The target is a family 2 glycosyltransferase from Hymenobacter, possibly a single domain of it. Its site combines exposed strand edges with neighbouring helices and loops, and the binder is a 73-residue miniprotein.

Target sequence: MSPRVSVLVPVYNVEAYIQETLRSLLNQTYQDFEIVVVNDRSTDQTAERIAELNDPRIHLYTNEVNLGRAGTDNYGMTLVRGELVAKMDGDDLCHPERLAKQVAFLDAHPEVDIVGSWVQCFGPGRCCLSTLPTPTIPGP

Starting binder: QFKKEYVIDDENVGIKLPPQFILPKKKKKIKKIAYIPLDNDEEEEGPYRMDPKSKAFKKALKEIKNKFKDFLQ

Here is the predicted structure of the unmutated complex.
């Protein structure tokens, strides 16, 4: 059976982030998904860091040449098996309930074709790429 | 590294473009796009939620709609 969701993760030189990124996907409360990682021929340890996770839901593909972001996304779309495709950068984090909430929203609103959710950055001109969502609702 | 785009307001809090979205694998005429918040940043707190009425959010939404059209065409 094909998974309901394919998470498409284009990567290029994200060795510092990719394990946290993938762990945030592996920790999702929604379970019916695969992860399709498309490596645009990284020159650092990105591929090795991915392989270290050794999870059967992770499928790693490598471009034959550098394609850039758009080309990598387009190639990845030919590889996914899910009817729904979740886009995910290789240096972002996923809220633990992202897939559950986004899929439930699409199921409850069949007129909606695409659902999106924001990723916020904090600090002066910086992106908080390593900020992890808390496992509980934050309180004051 | 792939380039990222950010929309940052006066408080040095911004959103990364594009958002984290789910789309259908098979292309069809896209009629409706919705944006929803995720849990821990609901109405009560957290630096993870940008005000949907802010100029920065409205600008980000317009830019995302433009990029989304290009990305899927």
């Amino acid at each position: 059976m094909s998974p309901r969701v394919s998470v498409l993760v284009p990567v290029y030189n994200v060795e510092a982030y990719i394990q946290e990124t993938l762990r945030s996907l592996l920790n999702q409360t929604y379970q019916d998904f695969e992860i399709v990682v498309v490596n645009d021929r990284s020159t650092d340890q990105t591929a090795e860091r991915i392989a270290e996770l050794n999870d059967p839901r992770i499928h790693l593909y490598t471009n034959e040449v550098n394609l850039g972001r758009a080309g990598t996304d387009n190639y990845g779309m030919t590889l996914v098996r899910g009817e729904l495709v979740a886009k995910m950068d290789g240096d972002d984090l996923c809220h633990p309930e992202r897939l559950a909430k986004q899929v439930a929203f699409l199921d409850a609103h069949p007129e909606v074709d695409i659902v999106g959710s924001w990723v916020q950055c904090f600090g002066p001109g910086r992106c908080c790429l390593s900020t992890l969502p808390t496992p509980t609702i934050p309180g004051p | 590294q792939f380039k990222k785009e950010y929309v940052i307001d006066d408080e040095n809090v911004g959103i990364k473009l594009p958002p984290q979205f789910i789309l259908p694998k098979k292309k069809k005429k896209i009629k409706k796009i919705a944006y929803i918040p995720l849990d821990n940043d609901e109405e009560e707190e957290g630096p993870y939620r940008m005000d949907p009425k802010s100029k920065a959010f409205k600008k980000a939404l317009k830019e995302i709609k433009n990029k989304f059209k290009d990305f899927l065409q």

Nothing here is measured in a lab: every structure and outcome is computed. Each round makes one or more mutations in the template, meaning the best binder so far.

True or false: the F2L variant is predicted to bind less tightly than the starting template. True. Binder F2, in a loop, has no stable contact with the target, and with leucine there the complex cannot be modelled reliably. The contacts do not explain the loss, and F2 stays.

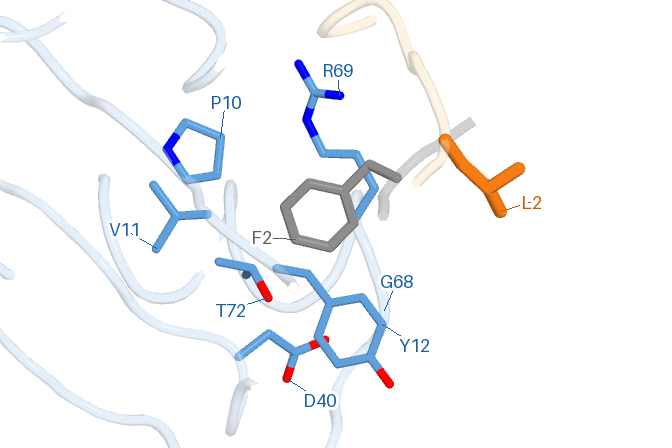
F2L near target P10, Y12 and R69, with the old side chain gray, the new one orange and target residues blue. The close-ups each come from a single predicted structure, whose polar contacts are dashed; the description keeps to bonds found in a majority of the models.

Do N12D, E45R and P47L together hurt predicted binding? Yes, severely. Binder loop residues N12 and E45 and fourth-strand residue P47 make no lasting target contact, yet the variant has no dependable placement. This round cannot separate the charge changes from the proline replacement.

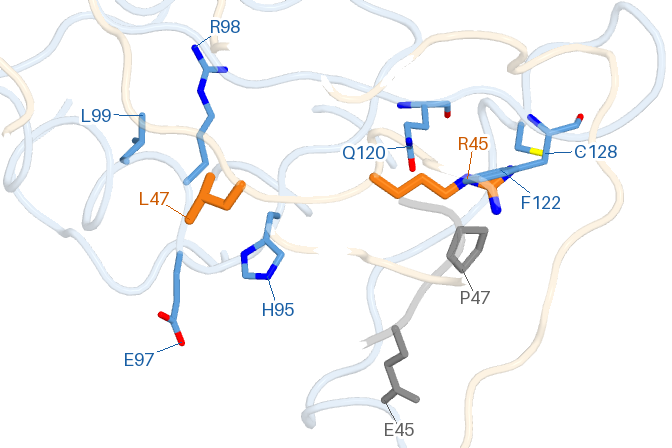
P47L and E45R laid onto the template's pose, near target H95, R98 and F122.

Is the variant with D39E, E42D and E45D expected to bind more tightly than the template? No, about as tightly, so the template stays. All three loop mutations preserve negative charge. Binder residue 39 still only grazes target H95 and K101, now also L129, while binder positions 42 and 45 remain unengaged. The pose shifts, bringing binder F68 against target D73 without evident benefit.

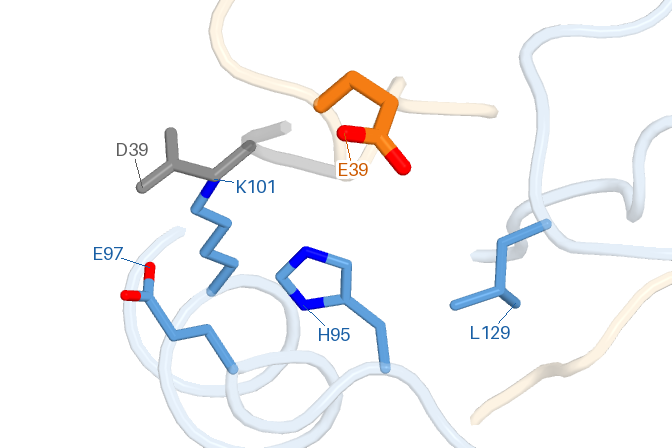
D39E beside target H95, K101 and L129.

Would P47L alone help or hurt the modelled interaction? It hurts badly. The proline has no consistent target contact, and the leucine variant cannot be placed with confidence, so the cause is unclear. P47L is nevertheless enough to produce a large loss without its earlier companions.

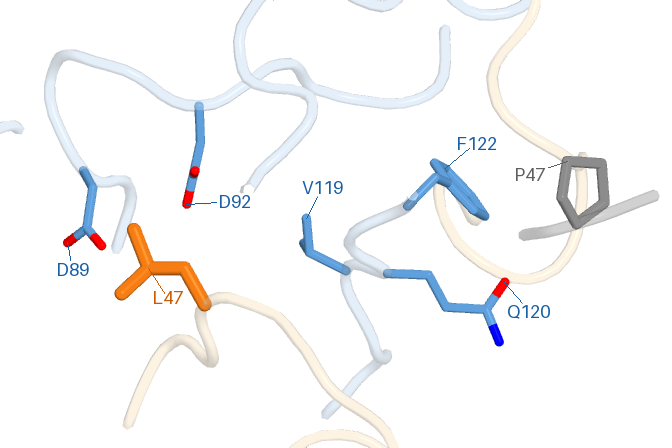
P47L laid onto the template's pose, near target D92, V119 and F122.

What does P47Y do to predicted affinity? It raises it, and this variant becomes the template. Unlike proline, the tyrosine rests against target helix residue F105. The pose shifts: binder F2 also reaches F105, binder I15 and Y35 meet target P133 and L132 respectively, and binder K4 loses its salt bridge to target D91. Since leucine fares badly here, the gain probably reflects aromatic packing more than the removal of proline.

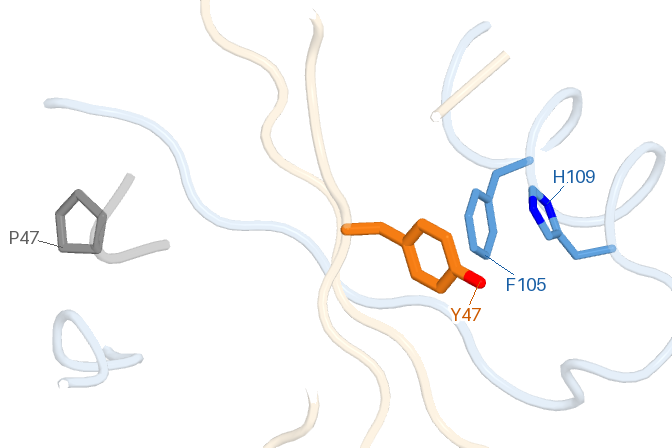
P47Y with target F105 and H109, the old binder laid onto the new pose.

Does D39F weaken or strengthen the binder's predicted grip? It weakens it. The phenylalanine keeps the aspartate's contact with target Q120 and adds H95, but the binder shifts and its I15, K25 and Y35 part from target P133, V85 and L132. These losses may outweigh the gains, which include a salt bridge from binder K32 to target E111.

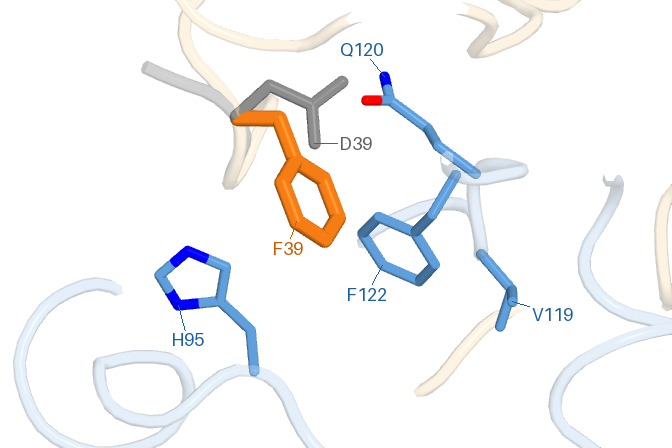
D39F beside target H95 and Q120.

True or false: combining I8L, Y35D and F68Y is predicted to loosen binding. True, by a wide margin, and no reliable pose emerges. In the template, binder I8 skims target L132 and I137, binder Y35 lies against target G116, W118 and L132, and binder F68 meets target D73 and M77. Aspartate may suit the largely nonpolar surroundings of Y35 poorly, but its effect is not isolated.

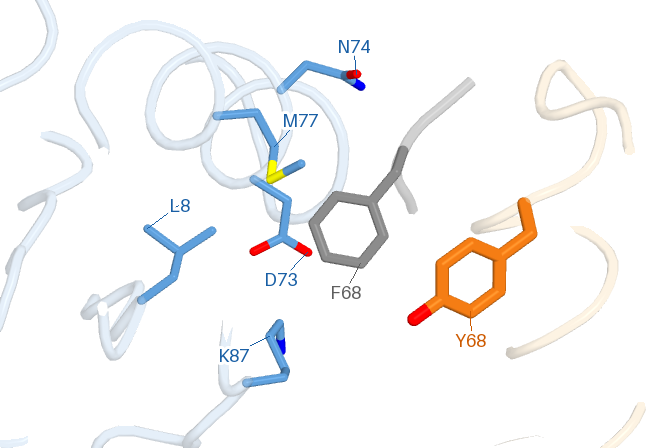
F68Y laid onto the template's pose, near target L8, D73 and M77.

Do I30L and F68Y hurt computed binding? Yes. Binder L30 retains the isoleucine's contacts with target D113 and I114, whereas binder Y68 loses the phenylalanine's hold on target D73 and M77. The pose changes, moving binder F2 from target F105 to P10. The added hydroxyl may fit poorly, though I30L could also contribute.

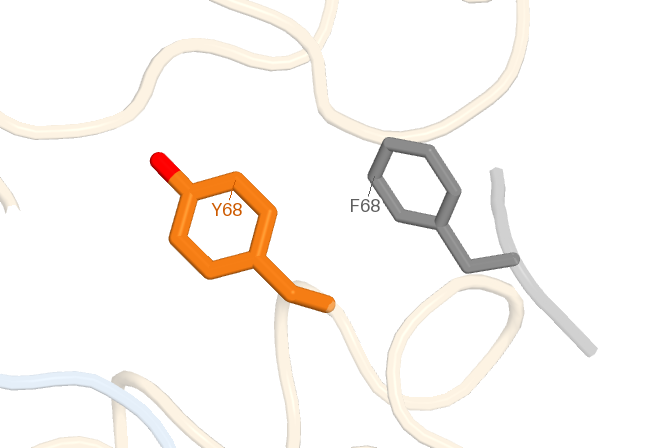
F68Y with the old binder laid onto the new pose and no target residue close enough to draw.

Is the K32R variant expected to bind more tightly than the template? No, far less tightly. Binder K32, in the third strand, sits against target E111 and V112 and forms backbone hydrogen bonds with D113 and I114. Arginine preserves the charge but leaves the pose uncertain, suggesting that its broader tip is hard to accommodate.

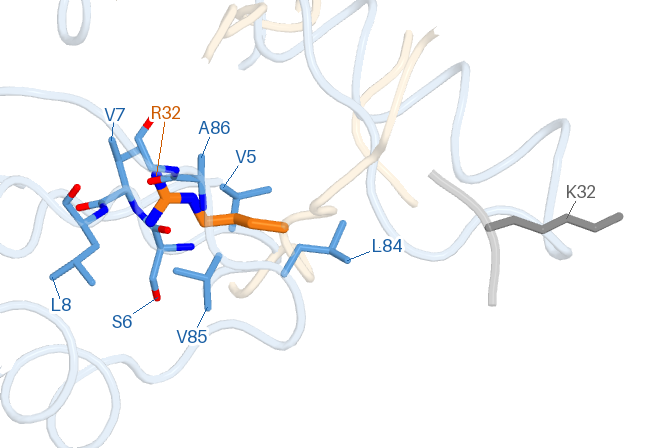
K32R laid onto the template's pose, near target V7, L84 and V85.

Would K27V help or hurt the predicted interaction? It hurts greatly. Binder loop residue K27 forms a salt bridge with target D113, which the short, uncharged valine cannot replace. That loss plausibly explains why the variant has no trustworthy pose.

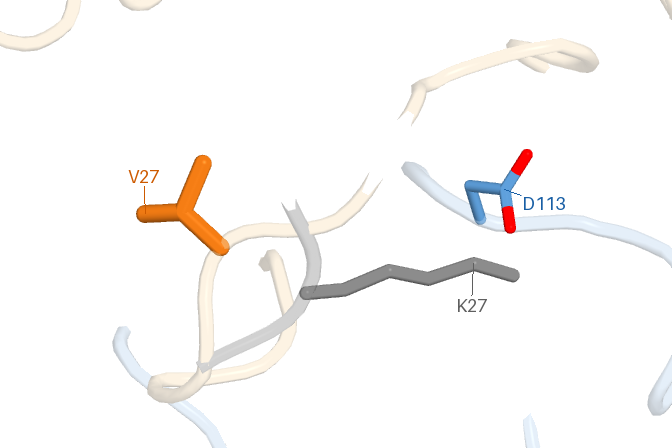
K27V beside target D113.

What do K32N and K67M do to modelled affinity? They raise it, and both join the template. Binder N32 preserves the strand pairing and adds a side-chain hydrogen bond to the backbone of target E111, so a compact amide may suit this spot better than lysine or arginine. In the binder's helix, M67 keeps the backbone bond to target N74 while removing a positive charge near target K87. Either mutation could account for the gain, which comes despite binder Y35 leaving target L132.

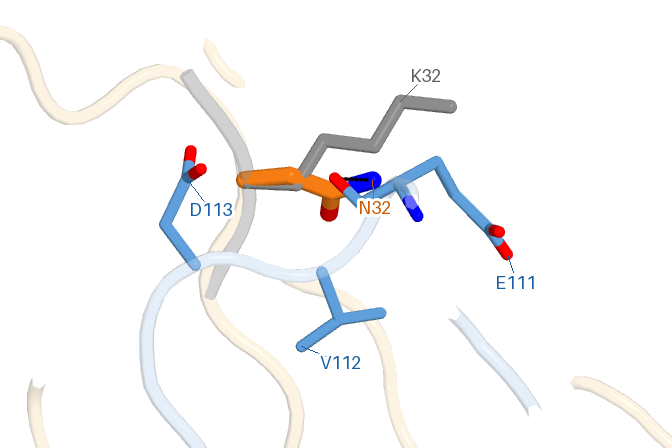
K32N beside target E111, V112 and D113.

Do G14D, K29E and D51S weaken or strengthen the predicted grip? They strengthen it greatly, and all three enter the template. Where glycine had no stable contact, binder D14 hydrogen-bonds to target T136. It does so through its backbone, so loop shape may matter more than charge. Binder residue 29 still only brushes target D113, and residue 51 stays unengaged. Binder P37 also settles against target T131 and L132, although binder I36 leaves target K101. No single mutation can take the credit.

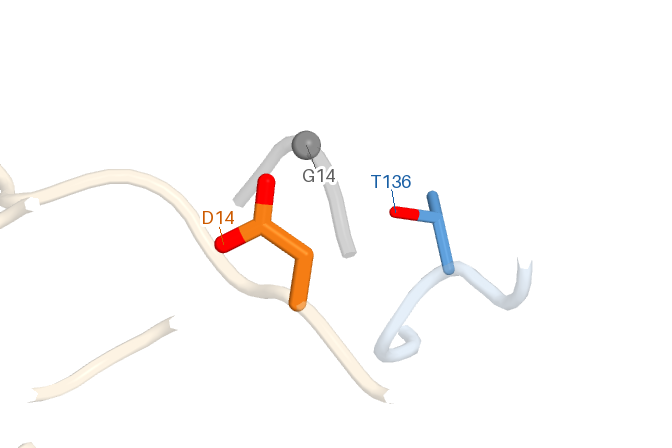
G14D beside target T136, the old binder laid onto the new pose.

True or false: the variant with K25M, Y48F and K69A is expected to bind less tightly than the template. True. Binder M25 adds target M77 to the lysine's contacts, and binder A69 retains the backbone bond to target N74. Lacking a hydroxyl, however, binder F48 loses the hydrogen bond to the backbone of target P133, leaves P135 and only grazes L132. That is a plausible cause, though binder D14 also detaches from target T136.

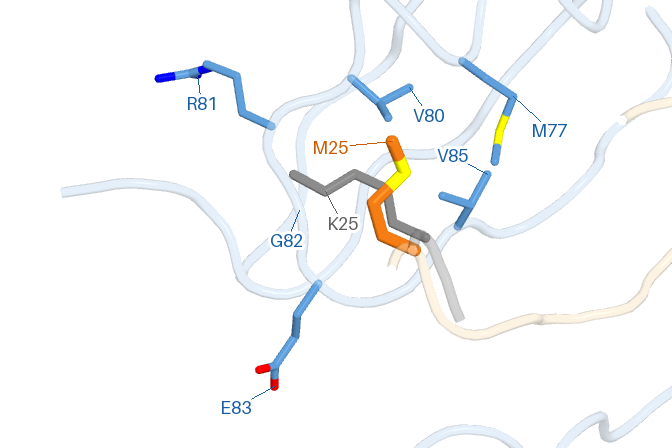
K25M among target M77, V80, E83 and V85.

Does P19Y hurt predicted binding? Yes, severely. Binder P19, just before the second strand, only skims target K87, D89 and D92. Tyrosine reaches target V119, but binder D14 loses its bonds to target T136 and binder N32 slips off target V112. The rigid proline may matter mainly for setting the chain's path.

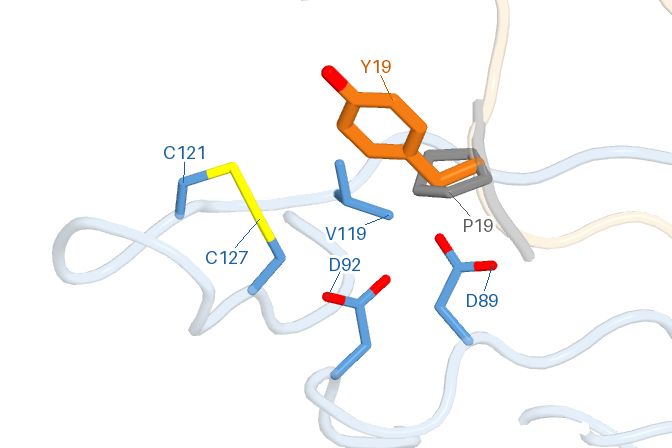
P19Y near target D89, D92 and V119.

Is the Q20I variant modelled as binding more tightly than the template? No, much less tightly. Binder Q20, in the second strand, nestles among target M88, R98 and V119, and its side chain hydrogen-bonds to D92 and the backbone of L93. Isoleucine retains some packing and the backbone pairing with target S117, but cannot make those side-chain bonds. This pocket appears to need a polar partner.

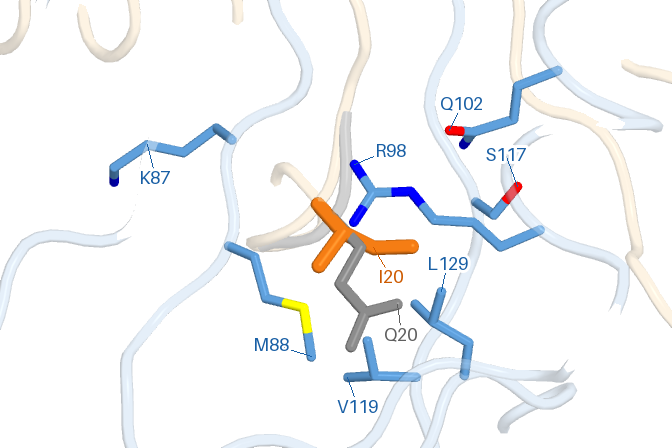
Q20I among target M88, R98, S117 and V119.

Would P19D, P37Q and L38D help or hurt the computed interaction? They hurt. Binder L38 fits among target H95, R98, K101, S117 and S130, whereas aspartate barely reaches H95 and K101. Despite the positive charges nearby, leucine's bulk seems more useful than an acid. Binder Q37 also loses target T131, and binder residue 19 remains in light contact, so the blame cannot be assigned to one mutation.

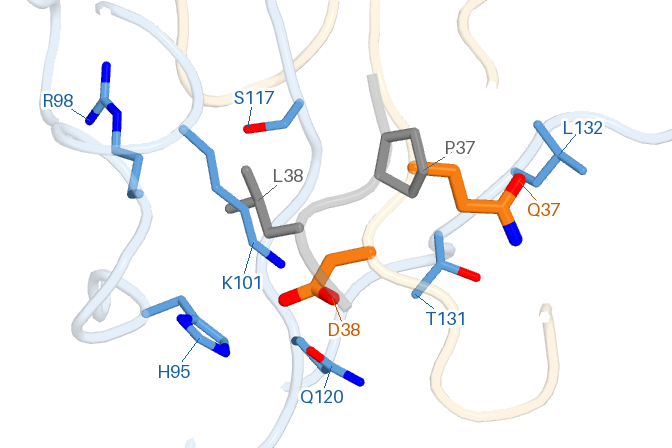
L38D and P37Q near target H95, K101, T131 and L132.

What does Q20V do to predicted affinity? It lowers it sharply. Valine keeps only the contact with target R98 and the backbone pairing with S117. Like isoleucine, it forfeits the hydrogen bonds to target D92 and L93, supporting the inference that glutamine's reach and amide matter.

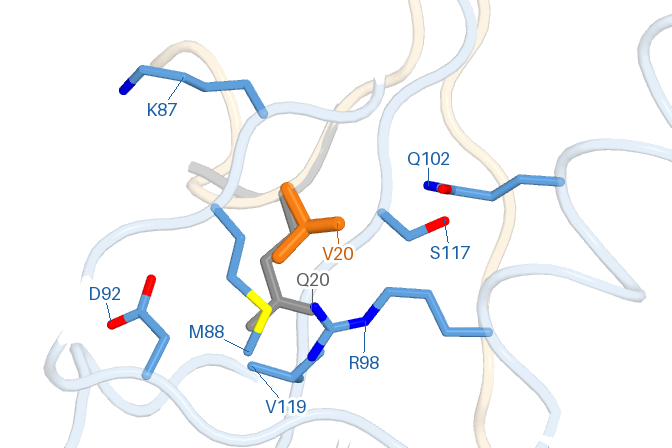
Q20V near target D92, R98 and S117.

Do F21L and P37M weaken or strengthen the expected grip? They weaken it greatly. Binder L21 keeps its backbone bonds but loses the ring's packing against target K87 and I114. Binder M37 gives up target T131 and L132 for a glancing contact with W118. Either loss could matter, suggesting that strand pairing needs well-fitted side chains around it.

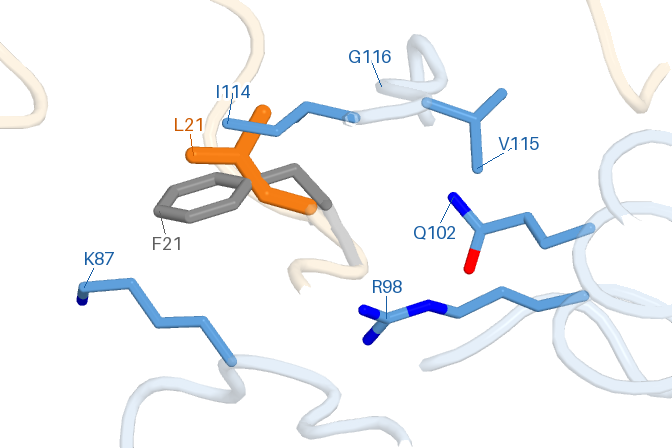
F21L near target K87, R98 and I114.

True or false: Y35F with D70A is predicted to bind less tightly than the template. True. Binder F35 keeps target G116 and gains W118, but binder A70 loses the backbone bond to target N74. Binder D14 and P37 also part from target T136 and T131, distant changes that the local contacts do not explain.

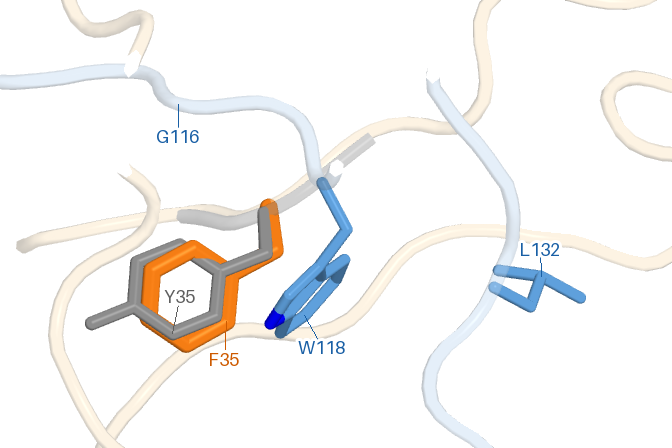
Y35F beside target G116, W118 and L132.

The best design overall carries G14D, K29E, K32N, P47Y, D51S and K67M. It has a confidently modelled interface and is predicted to bind far better than the starting binder.

Final binder: QFKKEYVIDDENVDIKLPPQFILPKKKKEIKNIAYIPLDNDEEEEGYYRMSPKSKAFKKALKEIKNMFKDFLQ

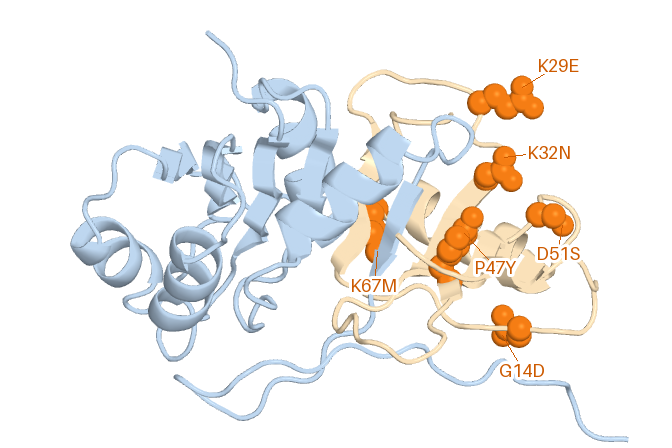
The final complex, with the target pale blue, the binder pale orange and side chains that differ from the start shown as orange spheres.

The predictions favor a binder whose strands at 20–23 and 32–36 pair with the target's backbone at V85–K87 and D113–S117, supported by nonpolar binder residues F21, I22, L23, A34 and I36. They favor glutamine at binder position 20 for hydrogen bonding, proline at 19, lysine at 27 and tyrosine at 47, whose ring meets target F105. Less certainly, because the evidence comes from combined mutations, they favor a small amide at binder position 32, a neutral residue at 67, phenylalanine at 68, and D14, P37, L38 and Y48 holding the target's S130–T136 loop.

On the binder, they disfavor branched nonpolar side chains at 20, arginine at 32, leucine at 2 or 47, and possibly acids at 35 or 38. They also disfavor added rings at 19 or 39, which gain a local contact while the binder loses its hold elsewhere.